Q: The target is the chloroplastic ATP synthase epsilon chain from Viridiplantae.

Target sequence: MSLQIRIITPDRVVWKTEANELILPTSTGLMGVLKDHISSLTALEIGLLKVKQKNKWTPIALMGGFALVEKNTITILVNDAKKGEEINLQEAEQTLEKTKNELEIAESLKDQIEAKLAYKRAEICLKAAQEV

Starting minibinder sequence: SELAKLLAEAQELLEAAKELKEGPLSKKDKRKIERKERKVKRLWRKIFRIMGKGGLSARDKRKLLRIARKLLKTARKIFRVLEKAAEAAAAAQ

Co-folded model of the target and the binder:
């Protein structure tokens, strides 16, 4: 495997591993990274990261952040990240429904923004759990 | 940690700002936001360079805190520009 992957928050290393390929949820769309990718620093959406190891894709929910691609090392710094396998599917479904209901009743601009972000985070967590 | 809290707050403001960018913006406001977004990228690049070192000294940690505070200040400026634009659009209705 030719890529070195580090997914970190300011407080911890979420996952340090090697991979053949990864797909980043960037602000401009999905970005596939293979070995010898050009150097870049890109913004990440609230979205699904996929990491390929030996023909298996591992889904990881990312809560926004940045990725530095430099040589064959990819460092992903995010506020939070959860592997799909660590997410309880029933809890993710319940959280999505709760946040959808809260978004529907949000009135102020502030409440609408907060509710929309909560809904997006819940949606990505569910997707990560489903794709395990 | 104080670093984690600063970076989390900054990132939350940047995500909230994205939700506000859907509205119309003057050319002046677009240019202002673009300049600040470039500063956000430069600040993140500095953070990555420091965190990529083997072992973080006390000096490195203090530098990260200074950069995180600048990032938060810049994120607040971006959000305020967009918030004022959204308030102005709402008042025109």
């Amino acid at each position: 495997m030719s890529l070195q992957i580090r997914i970190i928050t300011p407080d911890r290393v979420v996952w340090k591993t090697e991979a053949n390929e990864l797909i980043l949820p960037t602000s401009t769309g999905l970005m596939g990274v293979l070995k010898d990718h050009i150097s870049s620093l890109t913004a990440l959406e609230i979205g699904l990261l996929k990491v390929k190891q030996k023909n298996k894709w591992t889904p990881i929910a990312l809560m926004g952040g940045f990725a530095l691609v430099e040589k064959n090392t990819i460092t992903i710094l995010v506020n939070d990240a959860k592997k799909g396998e660590e997410i309880n599917l029933q809890e993710a479904e319940q959280t999505l429904e709760k946040t959808k209901n809260e978004l529907e009743i949000a009135e102020s601009l502030k409440d609408q923004i907060e509710a929309k972000l909560a809904y997006k985070r819940a949606e990505i967590c569910l997707k990560a759990a489903q794709e395990v | 940690s104080e670093l984690a809290k600063l970076l989390a707050e900054a990132q939350e403001l940047l995500e909230a700002a994205k939700e506000l960018k859907e509205g119309p913006l003057s050319k002046k406001d677009k240019r202002k936001i673009e300049r600040k977004e470039r500063k956000v990228k430069r600040l993140w690049r500095k953070i990555f360079r420091i965190m990529g070192k083997g072992g973080l000294s006390a000096r490195d940690k203090r530098k990260l805190l200074r950069i995180a505070r600048k990032l938060l200040k810049t994120a607040r400026k971006i959000f305020r520009v967009l918030e004022k634009a959204a308030e102005a659009a709402a008042a025109a209705q």

A: All structures and binding effects here are computed estimates, untested by experiment.

Q: What does A4S, in the binder's first helix, do?

A: It is predicted to leave binding about the same. Serine keeps alanine's contact with target P10 and adds a hydrogen bond to target D11, to no evident benefit. The parent sequence, meaning the best design so far, keeps A4.

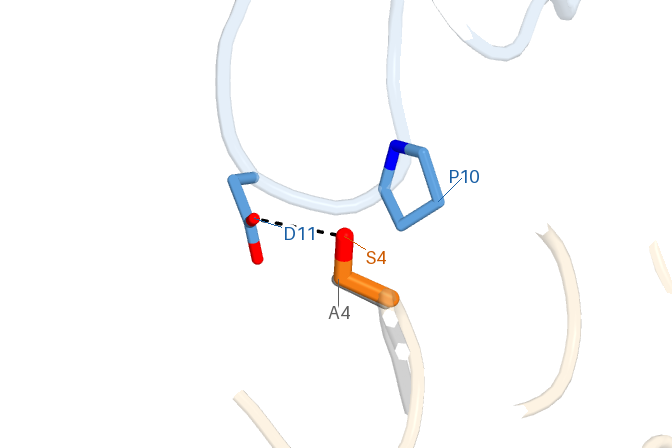
A4S beside target P10 and D11, with the old side chain gray, the new one orange and target residues blue. Each close-up shows one of several predicted models, with close polar atoms joined by dashes; the discussion ignores those that don't recur across predictions.

Q: What about K18I, farther along that helix?

A: It is predicted to diminish binding sharply. Isoleucine cannot replace lysine's salt bridge to target E45, but without a reliable model of the new complex, the cause is uncertain.

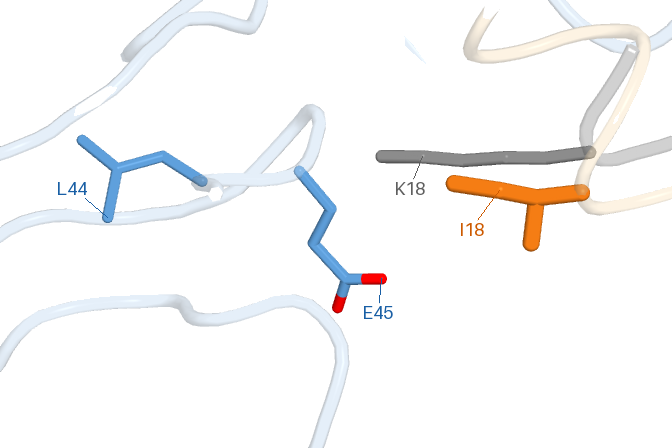
K18I near target L44 and E45.

Q: And S1G, at the binder's tip, with A8M in helix 1?

A: The pair is predicted to diminish binding greatly. In the parent sequence, S1 hydrogen-bonds to target D11 and A8 grazes target N79. The variant cannot be placed convincingly, and neither substitution can be blamed alone.

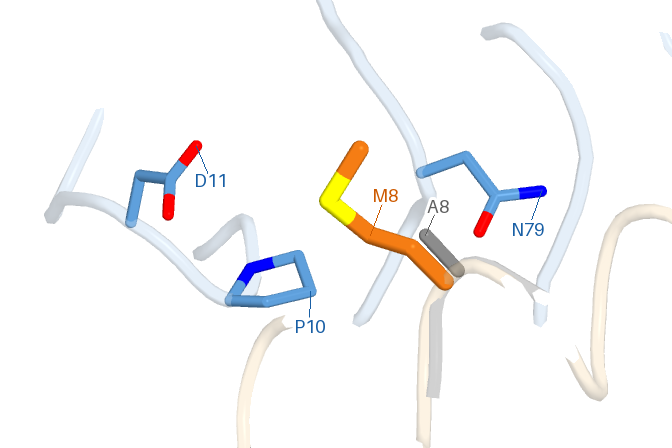
A8M near target P10, D11 and N79.

Q: How does A8Y fare?

A: It is predicted to boost binding greatly and joins the parent sequence. Tyrosine hydrogen-bonds to target T9 and D11 and rests against P10, D11 and N79, suggesting that a large ring with a polar tip suits this patch. Binder E12 also gains a hydrogen bond to target N79 and a salt bridge to R121, while binder E15 meets target G64 and escapes the like charge of E45. The links from binder S1 to target D11 and binder K18 to target E45 disappear, so neither seems essential.

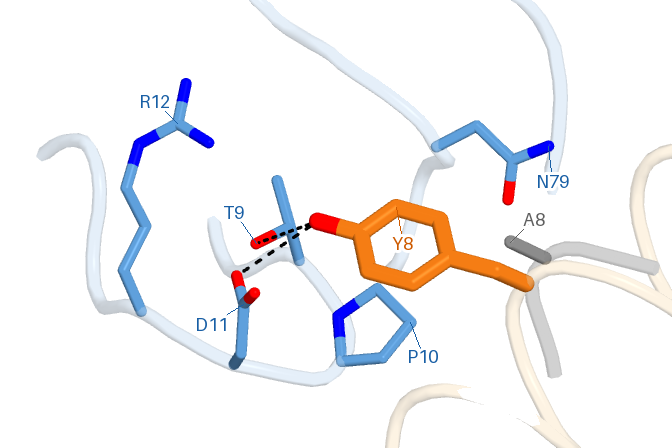
A8Y among target T9, P10, D11 and N79.

Q: What happens with Y8E and E19K, both in helix 1?

A: They are predicted to diminish binding severely. The binder sits differently, with E8 forming salt bridges to target R6 and K16. Binder E19 lies against target K116, L117 and K120, whereas K19 finds no lasting partner. Losing the ring and bringing a positive charge toward lysines may both contribute.

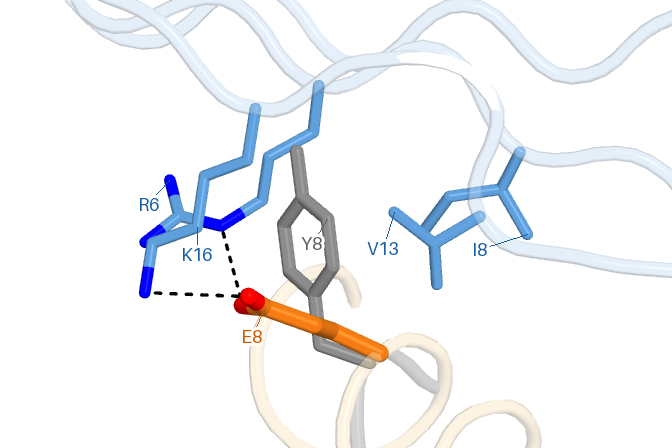
Y8E near target R6 and K16, with the old binder overlaid on the new pose.

Q: And L7E with E12L, in the same helix?

A: This trial is predicted to diminish binding markedly, leaving no dependable bound arrangement. Binder L7 offers target P10 a nonpolar surface, and binder E12 pairs with target R121. Changing either kind of chemistry could be responsible.

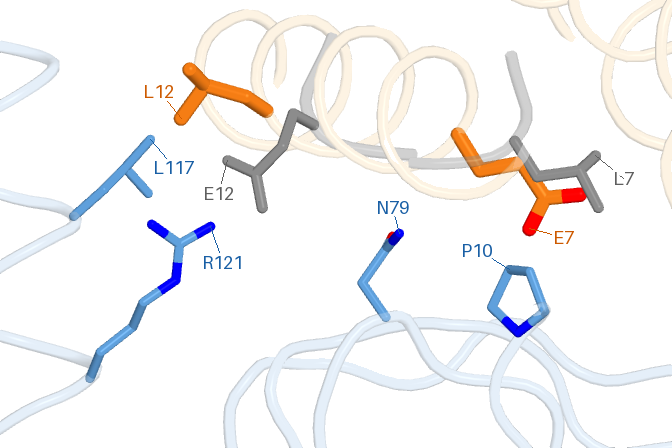
L7E and E12L near target P10, N79 and R121.

Q: What about A16V in helix 1 with W44H in helix 2?

A: Together they are predicted to diminish binding steeply. Binder A16 brushes target I113 and L117, while binder W44 covers target F66 and L77. Valine might crowd its site, or histidine might be too small and polar, but the modelled complex is too uncertain to tell.

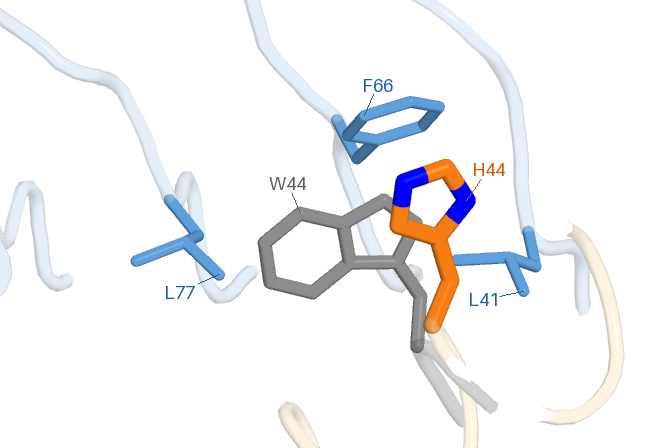
W44H beside target L41, F66 and L77.

Q: What does Q11N do in helix 1?

A: It is predicted to boost binding and is carried forward alongside Y8. Both amides touch target N79, but the shorter asparagine also hydrogen-bonds to it, perhaps because its reach fits better. Binder E12 gives up its own bond to that residue. Elsewhere, binder L14 meets target F66, and binder R49 forms a salt bridge with target E70.

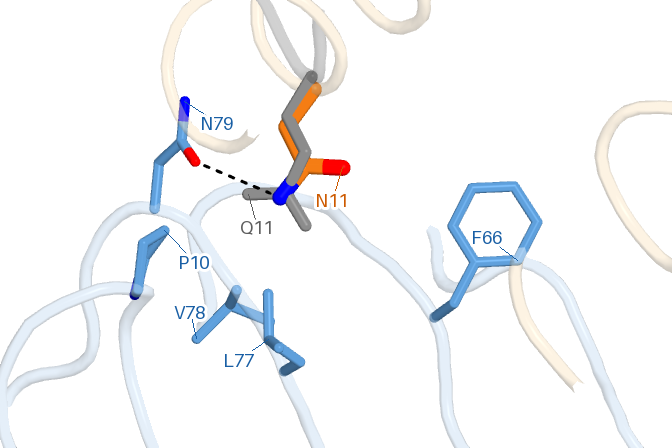
Q11N near target F66, L77 and N79.

Q: How about F48I, in helix 2?

A: Predicted binding holds steady, so F48 stays. Isoleucine retains target L68, T75 and L77 but loses L41, F66 and A67. New contacts may compensate, including a hydrogen bond from binder N11 to the backbone of target G64.

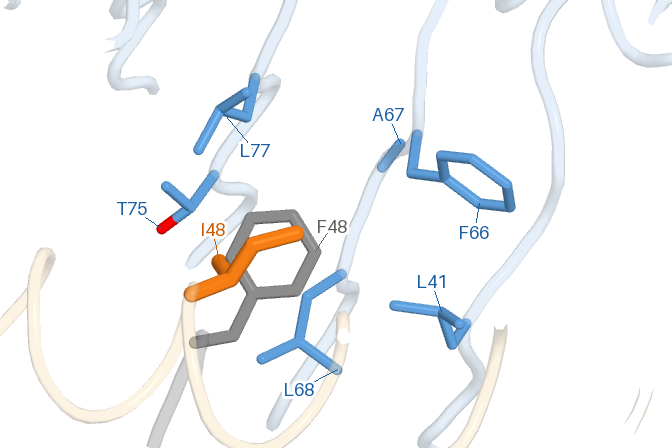
F48I among target L41, F66, L68, T75 and L77.

Q: And E15Q, in helix 1?

A: Little change in binding is expected. Glutamine stays against target G64 and lets go of L117, suggesting that neither that lost contact nor the charge is critical.

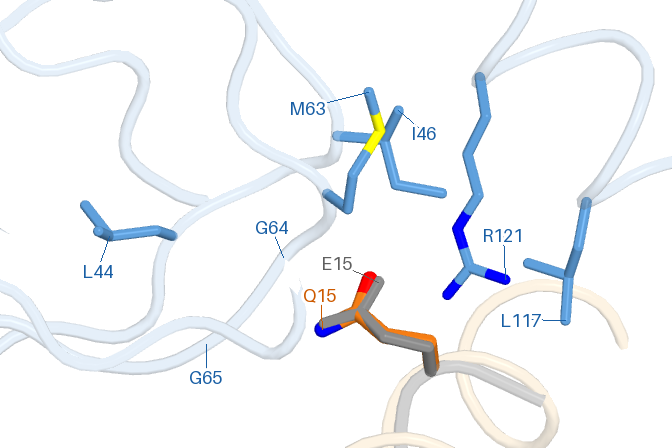
E15Q near target G64 and L117.

Q: What does A90L do, in helix 3?

A: Modelled binding is essentially unchanged. Alanine has no consistent target contact, and leucine only skims target L109, probably too lightly to matter.

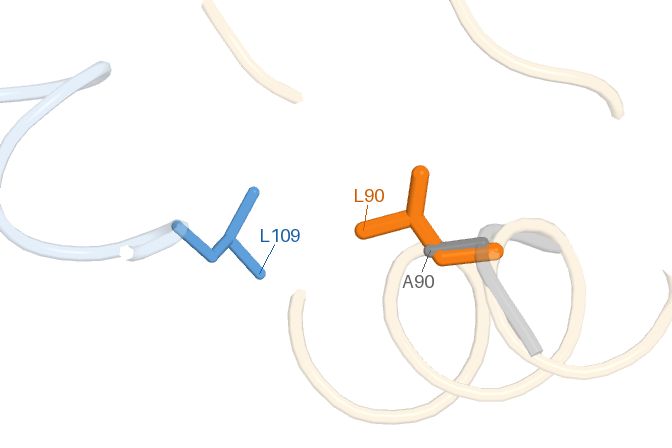
A90L beside target L109.

Q: And E83W with E87I, also in helix 3?

A: Binding is predicted to stay level. Both glutamates graze target L109, as does the new isoleucine. Tryptophan settles against target L109, K110 and I113, but binder F79 loses target I113, so one contact may simply replace another.

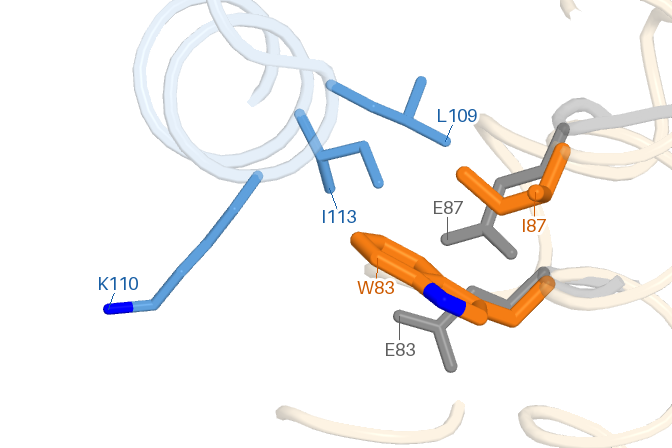
E83W and E87I near target L109, K110 and I113.

Q: What about A4E and N11E, in helix 1?

A: They are predicted to diminish binding heavily, and no trustworthy placement emerges. Binder A4 sits against target P10, next to acidic D11, and binder N11 bonds to target N79. A longer, negative side chain could be unwelcome at either site.

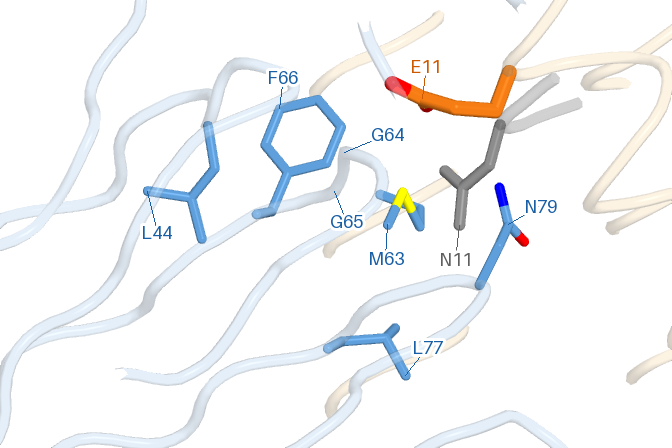
N11E near target G64, F66 and N79.

Q: How do E12D and E19A fare in that helix?

A: No appreciable shift in binding is predicted. Binder D12 trades the salt bridge with target R121 for a hydrogen bond to N79. Binder A19 keeps only target K116, losing L117 and the bridge to K120. Both bridges seem dispensable in this combination.

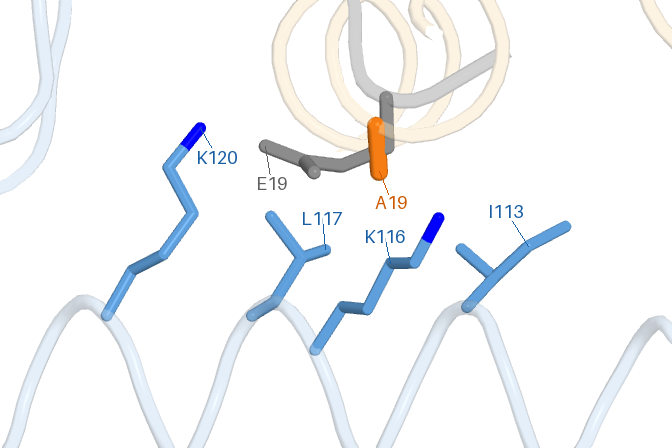
E19A near target K116, L117 and K120.

Q: And L14R, also in helix 1?

A: It is predicted to be neutral for binding. Arginine still leans on target F66, plausibly through its nonpolar stem. Binder E15 gains target I46 and binder W44 gains target L41, without apparent benefit.

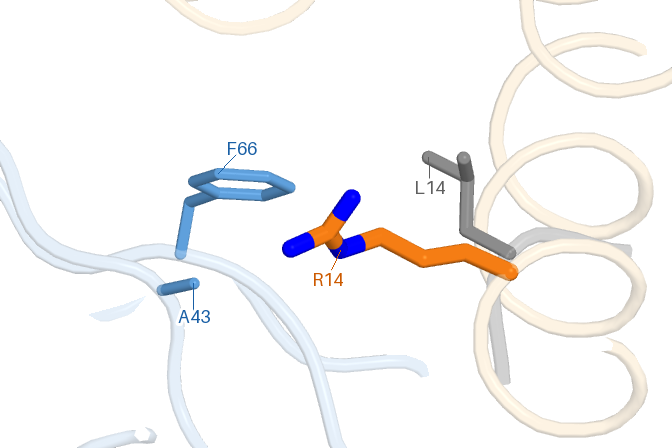
L14R beside target A43 and F66.

Q: What does E19Q do?

A: Computed binding hardly moves. Glutamine keeps the same neighbors, adds target I113 and replaces the salt bridge to K120 with a hydrogen bond. Binder E22 picks up a bridge to target K116. The parent sequence still carries just A8Y and Q11N.

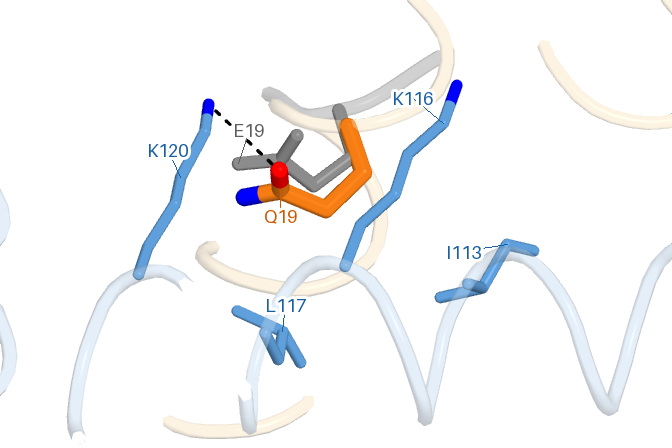
E19Q among target I113, K116, L117 and K120.

Q: What about W44Y together with F48I, in helix 2?

A: The combination is predicted to boost binding, and both enter the parent sequence. Tyrosine covers target F66 and L77, as tryptophan does, while isoleucine touches F66, L68, T75 and L77. Binder N11 gains a bond to the target G64 backbone, and binder R45 and M51 reach target L68 and I8 respectively, though binder L14 leaves target F66. Since F48I alone is neutral, Y44 appears to make the difference, at least alongside I48. The smaller pair may let the helix seat better.

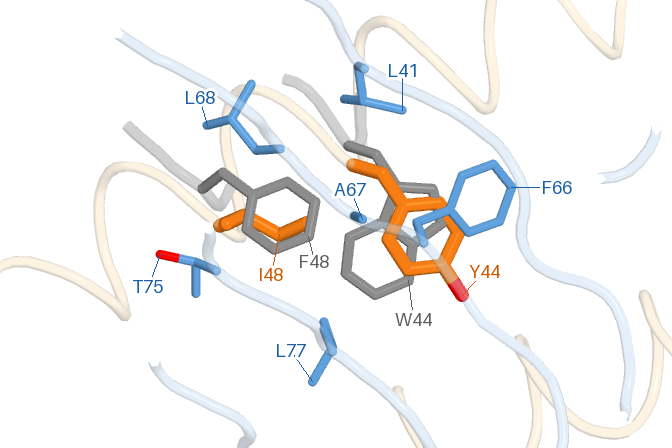
W44Y and F48I near target F66, L68, T75 and L77.

Q: And E15T, in helix 1?

A: Binding is expected to remain similar, so E15 stays. Threonine keeps target L117 and exchanges G64 for I46, again suggesting a tolerant position. Binder E19 gains a salt bridge to target K116, while binder F79 loses target I113.

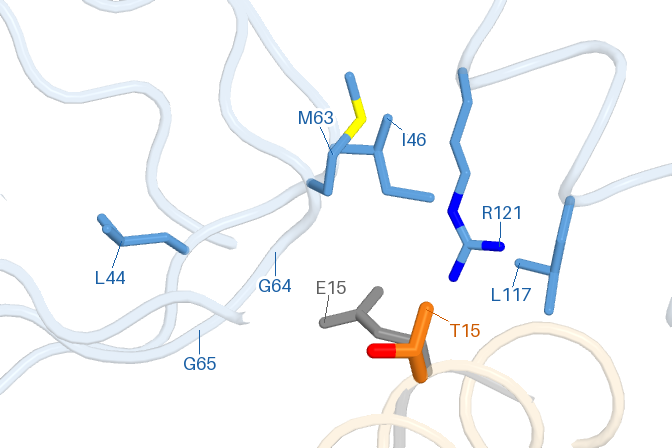
E15T near target I46, G64 and L117.

Q: What does R49E do, in helix 2?

A: It makes little difference to predicted binding and is not kept. A salt bridge to target E70 becomes a close meeting of negative charges, so the contacts do not explain this tolerance.

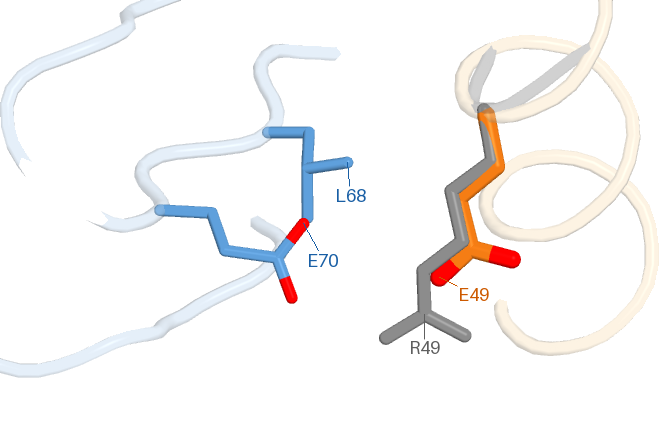
R49E beside target L68 and E70.

Q: Which design is best overall?

A: The one carrying A8Y, Q11N, W44Y and F48I, which together are predicted to boost binding greatly over the start.

Final sequence: SELAKLLYEANELLEAAKELKEGPLSKKDKRKIERKERKVKRLYRKIIRIMGKGGLSARDKRKLLRIARKLLKTARKIFRVLEKAAEAAAAAQ

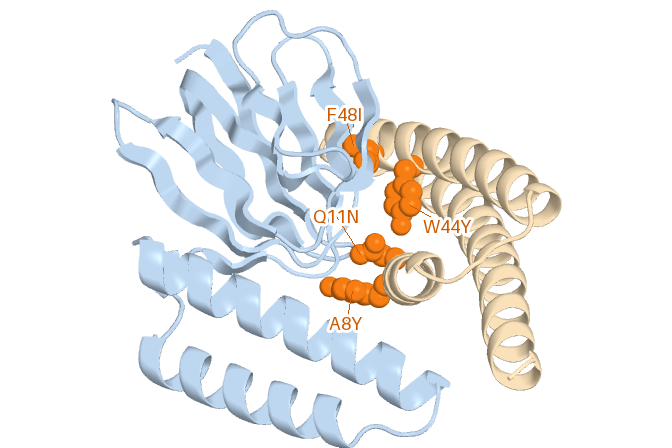
The final complex, with the target pale blue, the binder pale orange and side chains that differ from the start as orange spheres.

Q: What does this target want from a binder?

A: On helix 1, the predictions favor a hydrogen-bonding aromatic, Y8, against target T9, P10, D11 and N79, and a short neutral amide, N11, bonding to target N79 and the G64 backbone. Nonpolar binder L7 meets target P10, and binder L20 meets target L109 and I113. On helix 2, they favor aromatic Y44 with branched, nonpolar I48 over the target's largely hydrophobic strand surface of F66, L68, T75 and L77.

Several salt bridges appear negotiable, and extra hydrophobic bulk on helix 3 brings no predicted gain. The predictions disfavor K18I and the pairs S1G/A8M, Y8E/E19K, L7E/E12L, A16V/W44H and A4E/N11E. Putting glutamate at binder positions facing target P10 is a recurring feature of those losses and merits caution, though no trial isolates its effect.